Nanobody mutations at a response regulator surface

The binder, a nanobody, covers a patch of helices, loops and a short strand toward the C-terminal end of its target, a two-component system response regulator from Candidatus Omnitrophica bacterium CG11_big_fil_rev_8_21_14_0_20_42_13. The patch mixes charged side chains, hydrophobic groups and exposed backbone. All structures and binding effects described here are computed, not measured.

Target sequence: MTDKKRILIVEDEKAMVDMLTIRLAKDGNYEIISAYDGQEGLQMAQKQNPDLIILDLMLPKLDGYKVCRMLKFSDIHKNIPIIIYSARTQEHDKKLAQECGADAYIPKTLGQSVLVDKIKKILSS

Starting nanobody: QVQLQESGGGLVQPGGSLRLSCAASGLTYTIKAMGWFRQAPGKEREFVAMIRSRGGSTDYADSVKGRFTISRDNGKNTVYLQMDSLKPEDTAVYYCAAQVWLNGLATSPEDWDSWGQGTQVTVSS

The predicted pose of the binder on its target:
């Protein structure tokens, strides 16, 4: 296996992608790839086979719930860990994230340290 | 919505063995780990063992290491707890639990999302 883990960020706000990329570069030896809408995110996940996906729910073209569900119901891609990282914080949003098969659900309001710790746990196990 | 059903409890003499089973139903594709907790009269629910869906890695409480083995049926949503060399201190209600979010080692009941109704194990001379 390679010693550098590939993380796909699917997020439509470039500033958020840039901040996450900088933060992850500080905390680990990661290859960061990025998609800025749901269609691009789904295509990159399928073609680039990342080790983990950080997925926003509110995405143009194909929403994050649909991206998550399509990957998790694919025999080929269902084992790619998906962390939902979302500004939506209501209980029904968490329930939908569970039902689409997401592996973690982290509100953006909890900050990037919580996300980074979760990534480390998932990739080291 | 994941439902859990335990079976296999009973009365056994010290040094004896029992095998507990836990069958999951419902949205079983959301299960990231299954495990066992136990609760003796007057005590808090304590972690016994867990097995992760991906990779099949296991963890055990120190008090049961070497005596208990958690395993799963390949391709089915059933986990087992083989309990050997049973002691009176193992007397408790044993609960099956499931996680629907990836967590690391999760020994607190609050880290688990679904629970069975419990099965009694009694070890007495």
């Amino acid at each position: 296996m390679t010693d550098k883990k590939r993380i796909l960020i699917v997020e439509d706000e470039k500033a958020m992608v840039d901040m996450l990329t900088i933060r992850l570069a500080k905390d680990g030896n990661y290859e960061i790839i990025s998609a800025y809408d749901g269609q691009e995110g789904l295509q990159m996940a399928q073609k680039q086979n990342p080790d983990l996906i950080i997925l926003d729910l509110m995405l143009p073209k194909l929403d994050g719930y649909k991206v998550c569900r399509m990957l998790k119901f694919s025999d080929i891609h269902k084992n790619i860990p998906i962390i939902i990282y979302s500004a939506r914080t209501q209980e029904h949003d968490k329930k939908l994230a569970q039902e689409c098969g997401a592996d973690a659900y982290i509100p953006k309001t909890l900050g990037q340290s919580v996300l980074v710790d979760k990534i480390k746990k998932i990739l080291s196990s | 919505q994941v439902q859990l059903q335990e079976s296999g409890g009973g009365l056994v003499q010290p040094g004896g063995s029992l095998r507990l089973s836990c069958a999951a139903s419902g949205l079983t594709y959301t299960i990231k780990a299954m495990g066992w907790f136990r609760q003796a009269p007057g005590k808090e629910r304590e972690f016994v063992a867990m097995i992760r869906s991906r990779g099949g890695s296991t963890d055990y409480a120190d008090s049961v290491k070497g005596r208990f083995t958690i395993s799963r049926d390949n391709g089915k949503n059933t986990v087992y707890l083989q309990m050997d060399s049973l002691k009176p201190e193992d007397t408790a209600v044993y609960y099956c639990a499931a996680q629907v979010w990836l967590n690391g080692l999760a020994t607190s009941p609050e880290d688990w999302d679904s629970w069975g109704q419990g099965t009694q194990v009694t070890v007495s001379s």

Numbering is sequential along each chain, with no antibody scheme applied. Target residues are labelled as such; all others, and all mutations, belong to the nanobody. Each design is built on and compared with the template, the best sequence so far, which is initially the starting nanobody.

1. V100P and L102R, both in CDR3, sharply decrease predicted affinity. In the template, V100 rests against target Q98, while L102 packs on target D103 and I122 and hydrogen bonds through its backbone to target D103 and K118. The variant cannot be placed reliably. Proline may distort the loop, or arginine may bring charge into a hydrophobic contact.

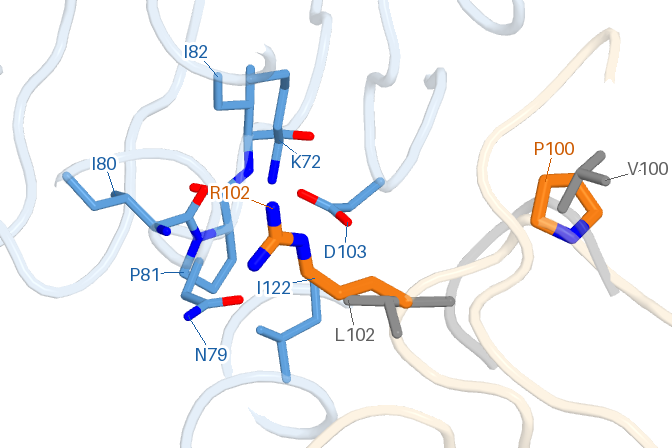
V100P and L102R overlaid on the template pose near target P81, D103 and I122, with old side chains gray, new ones orange and target residues blue. Each close-up shows one of several predicted models, with close polar atoms joined by dashes; only those that persist from model to model count as bonds in the text.

2. T30S, G104V and P109E leave predicted binding essentially unchanged. Valine packs on target K121, which glycine only grazed, but the smaller serine in CDR1 nearly loses contact with target Q98, and K32 comes close to the like charge of target K72. These effects may cancel. Position 109 makes no lasting contact either way, and the template is retained.

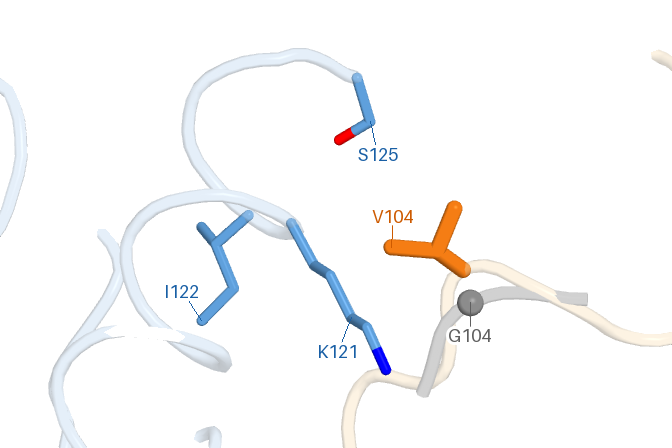
G104V with target K121, I122 and S125.

3. With Y29H, L102R and G104P, predicted binding is much weaker. Y29 in CDR1 normally packs on target F73 and hydrogen bonds to the backbone of target E99, a reach that the shorter histidine may lack. No dependable pose emerges, and the arginine shared with design 1 is also suspect.

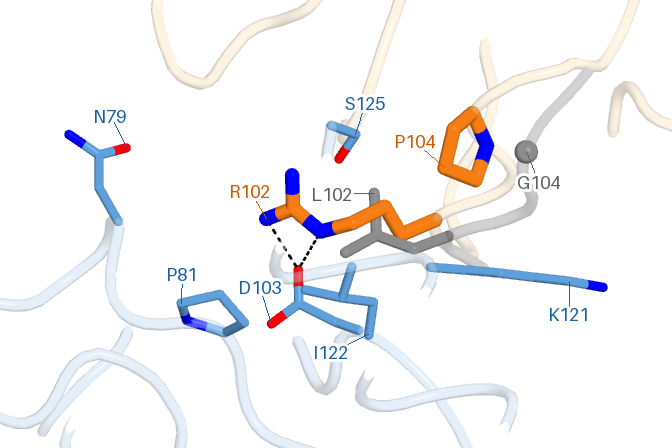
L102R and G104P with target P81, D103, K121 and I122.

4. Y29D with L102F is expected to reduce affinity greatly, and the binding mode is unresolved. Aspartate removes the ring that meets target F73 and would put negative charge near target E99. Phenylalanine is hydrophobic, but may be too bulky and rigid beside target I122.

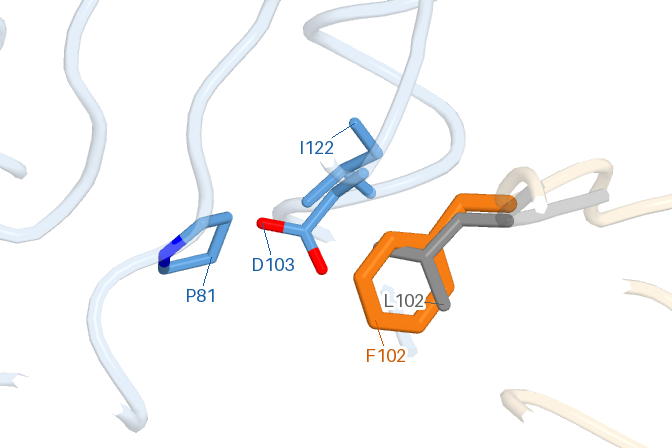
L102F with target P81, D103 and I122.

5. For Y29H with W101E, predicted affinity falls steeply. W101 in CDR3 makes the template's broadest contact, spanning target K94, A97 and Q98 on a helix and target A102 through Y105 on the adjoining loop and strand. Glutamate is unlikely to replace that large nonpolar face, although Y29H may also explain the lack of a credible pose.

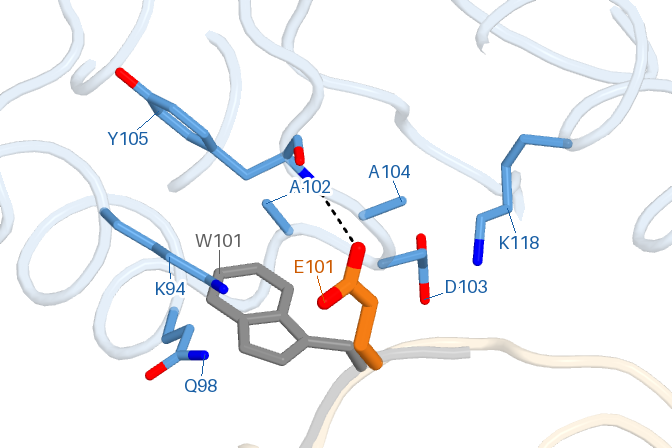
W101E with target K94, Q98, D103 and Y105.

6. Y29G and N103W make predicted binding far weaker, with no well-defined complex. Glycine removes the side chain that packs on target F73, while tryptophan replaces a small polar residue that hydrogen bonds to target K118. Either loss could be responsible.

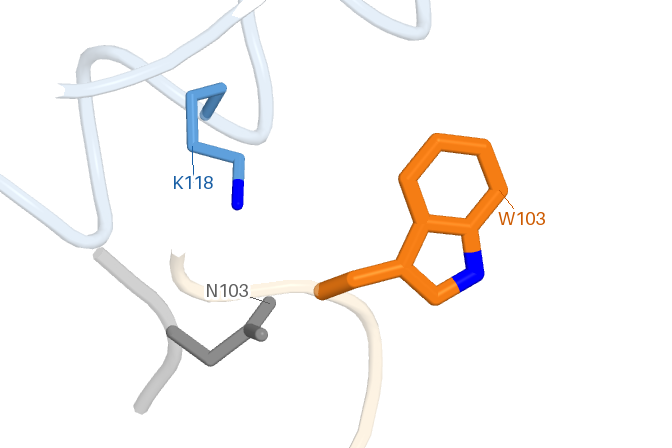
N103W overlaid on the template pose beside target K118.

7. Combining K32F, R54N and N103Y strongly decreases predicted affinity. In the template, K32 forms a salt bridge with target D103 and a hydrogen bond to the backbone of target G101, neither of which a phenyl ring can supply. Asparagine may be too short to copy R54 of CDR2, which packs on target N79 and P81 and bonds to the former's backbone. The contact with target K118 is also at risk, and the pose is indeterminate.

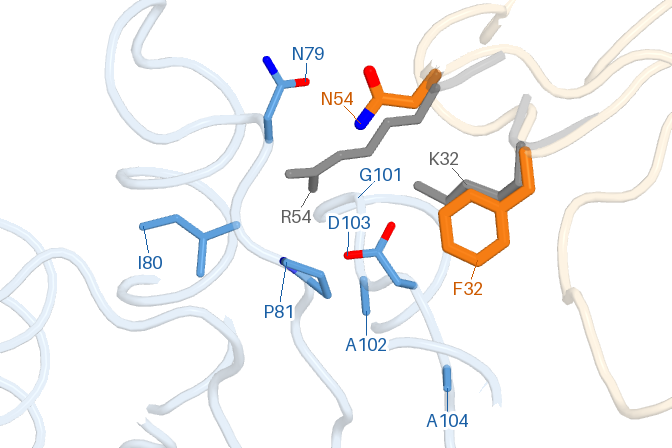
K32F and R54N overlaid on the template pose near target N79, P81, G101 and D103.

8. T30I and L102M are expected to enhance affinity. Isoleucine packs on target Q98 as threonine did, and methionine keeps leucine's packing and backbone hydrogen bonds. The unchanged contacts do not explain the gain, though a more nonpolar residue 30 or a more flexible residue 102 might fit better. This design becomes the template.

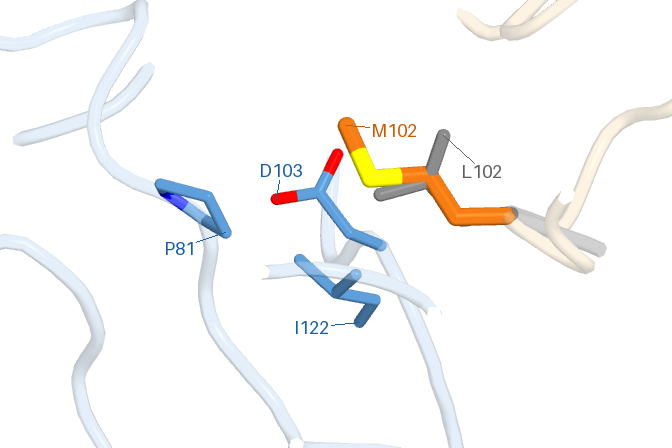
L102M with target P81, D103 and I122.

9. Predicted affinity after R54K and G104R decreases. Lysine keeps the hydrogen bond to the backbone of target N79 but loses the packing on target N79 and P81, perhaps because it lacks arginine's flat guanidinium group. R104 packs on target S125, which glycine only brushed, but adds positive charge near target lysines. K32 also loses a hydrogen bond to the backbone of target A102. Neither mutation is kept.

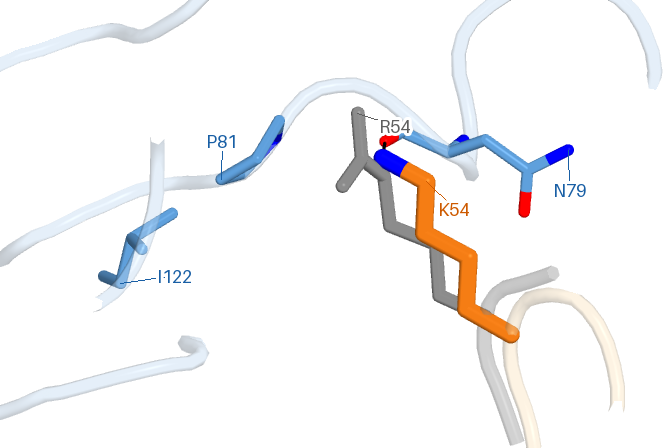
R54K with target N79, P81 and I122.

10. With L27Q, V100L and N103E, predicted binding is stronger. Glutamate turns the hydrogen bond to target K118 into a salt bridge, a plausible source of the gain. Positions 27 and 100 remain marginal, lightly touching target E99 and Q98 respectively, though their contributions are not isolated. All three mutations enter the template.

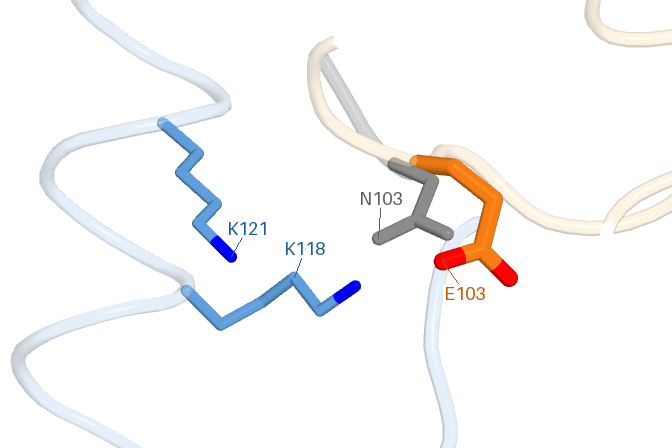
N103E with target K118 and K121.

11. G104N and L105S increase predicted affinity. Where glycine scarcely met target K121, asparagine packs on it, forms a backbone hydrogen bond to it and also hydrogen bonds to target K118. The E103 salt bridge is lost, so the new contacts appear to more than compensate. Position 105 has no persistent target contact before or after. Both mutations are carried forward.

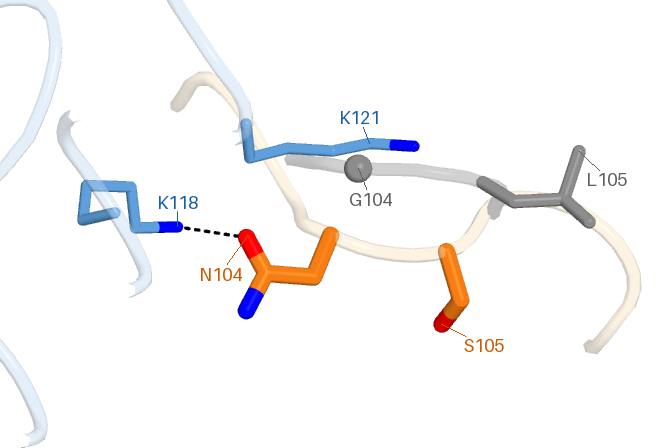
G104N and L105S with target K118 and K121.

12. Y29K, K32Q and R54H are expected to reduce affinity severely. Together they remove the aromatic partner of target F73, the charge that pairs with target D103 and the long side chain that reaches target N79 and P81. Without a reliable pose, these effects cannot be separated.

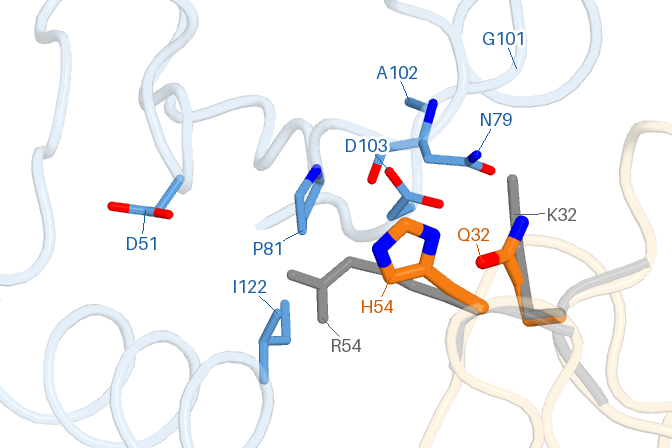
K32Q and R54H overlaid on the template pose near target N79, P81 and D103.

13. Q27H with W101I gives much weaker predicted binding and no settled orientation. Q27 has only slight contact with target E99, so the tryptophan is the likelier cause. Isoleucine preserves hydrophobicity but probably cannot span the surface from target K94 to Y105.

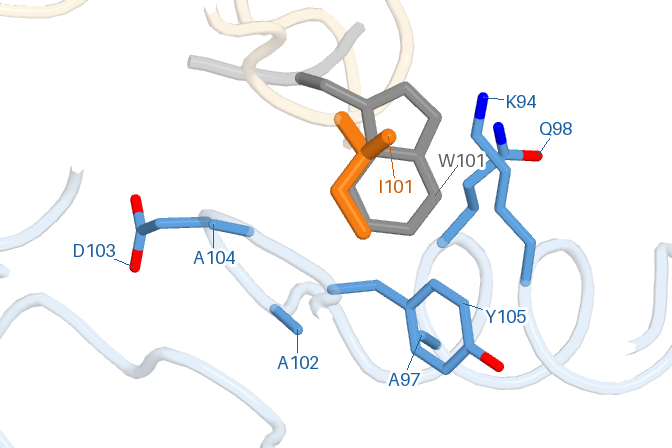
W101I with target K94, Q98, D103 and Y105.

14. On introducing M102L and N104V, predicted affinity decreases. Leucine reproduces methionine's contacts. Valine still packs on target K121, but the hydrogen bonds from this position to target K118 and K121 disappear. That loss probably outweighs the packing R54 regains on target N79, although the return to leucine may contribute. The template stands.

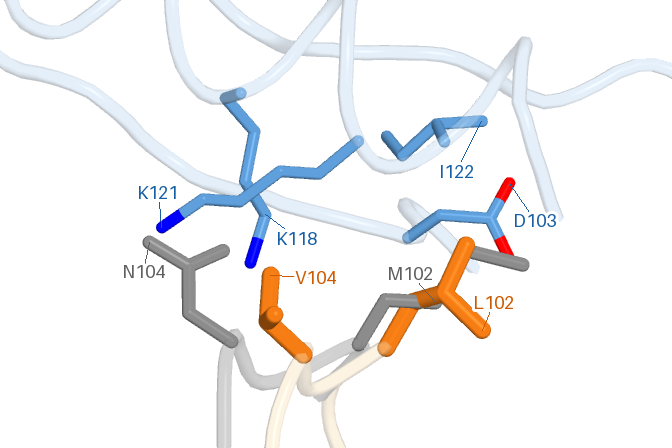
M102L and N104V with target D103, K118, K121 and I122.

15. Y29S, I30L and N104G lower predicted affinity drastically, leaving the pose uncertain. Glycine gives up the amide that bonds to target K118, and leucine changes the shape facing target Q98. Since earlier templates dock with G104, losing the Y29 ring beside target F73 is the more likely main cause.

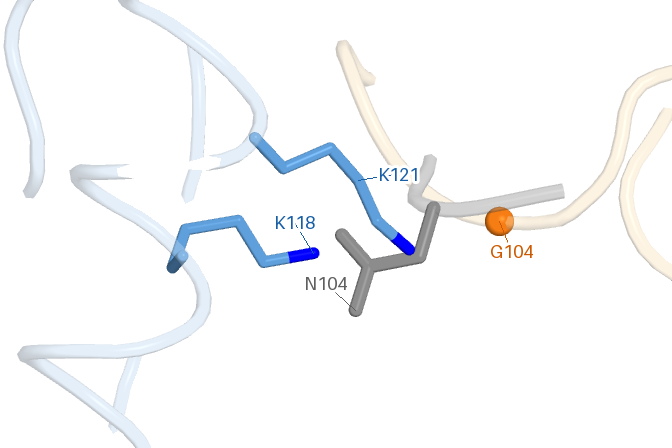
N104G with target K118 and K121.

16. For R54H with W101Y, predicted binding is far weaker, and no convincing complex forms in the model. Tyrosine is aromatic but offers less surface than tryptophan to the target's helix and strand. Histidine may also fall short of target N79 and P81, so tyrosine cannot be judged alone.

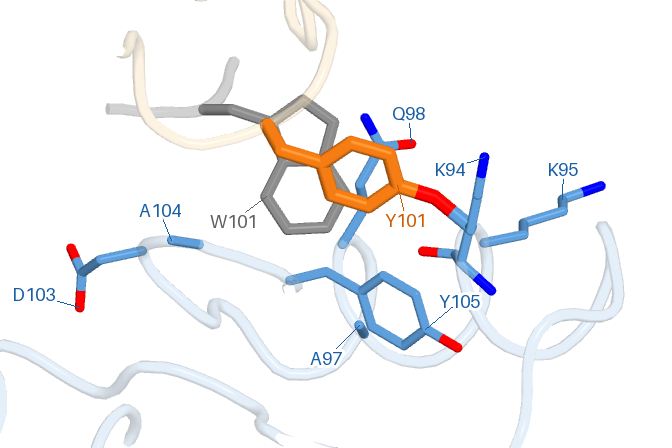
W101Y with target K94, Q98, D103 and Y105.

17. M102R and N104L cause a large decrease in predicted affinity. As in designs 1 and 3, arginine at 102 accompanies an unresolved pose, suggesting that charge is poorly tolerated beside target I122, even with target D103 nearby. Leucine also lacks the amide that bonds to target K118.

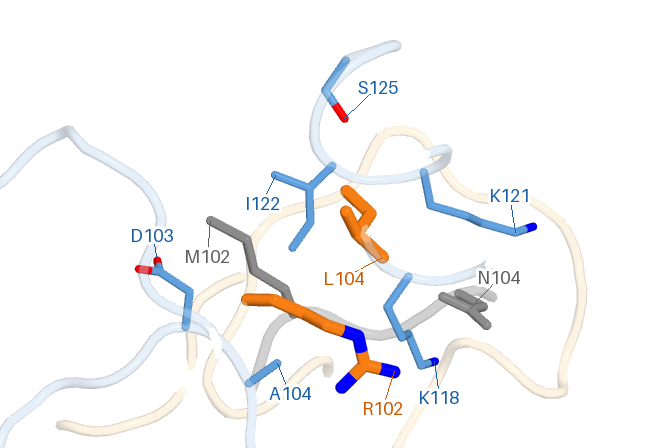
M102R and N104L with target D103, K118, K121 and I122.

The best overall is design 11, which carries L27Q, T30I, V100L, L102M, N103E, G104N and L105S. Its predicted binding is much stronger than that of the starting nanobody, and its interface is modelled with moderate confidence.

Final nanobody: QVQLQESGGGLVQPGGSLRLSCAASGQTYIIKAMGWFRQAPGKEREFVAMIRSRGGSTDYADSVKGRFTISRDNGKNTVYLQMDSLKPEDTAVYYCAAQLWMENSATSPEDWDSWGQGTQVTVSS

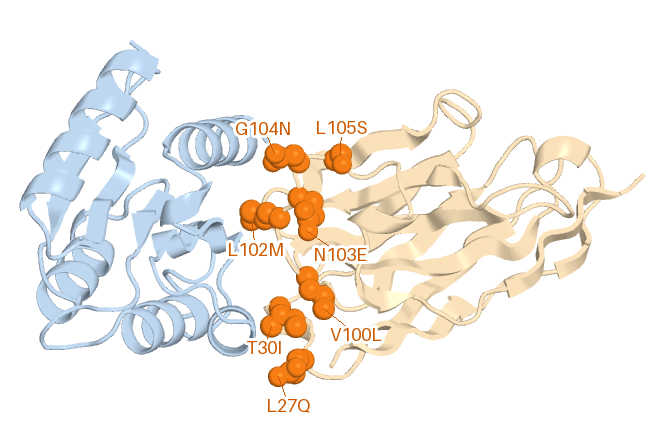
The final complex, with the target pale blue, the nanobody pale orange and side chains that differ from the start shown as orange spheres.

Every design changes several residues, so preferences at single positions are inferences. The predictions favor large aromatics at the main packing sites: W101 across target K94, Q98 and A102 through Y105, and Y29 against target F73. They favor long, positive side chains at K32, which pairs with target D103 and the neighboring backbone, and at R54, which meets target N79 and P81.

Position 102 appears to need a flexible aliphatic residue, methionine or leucine, that packs on target I122 while its backbone bonds to target D103 and K118. Isoleucine at 30 suits target Q98. The target's K118 and K121 are best served by a small polar amide at 104, and glutamate at 103 is compatible even without its salt bridge. Positions 27, 105 and 109 contribute little direct contact. The predictions argue against replacing Y29 or W101, removing the charge at 32, shortening R54, placing arginine or phenylalanine at 102, or exchanging N104 for a nonpolar residue.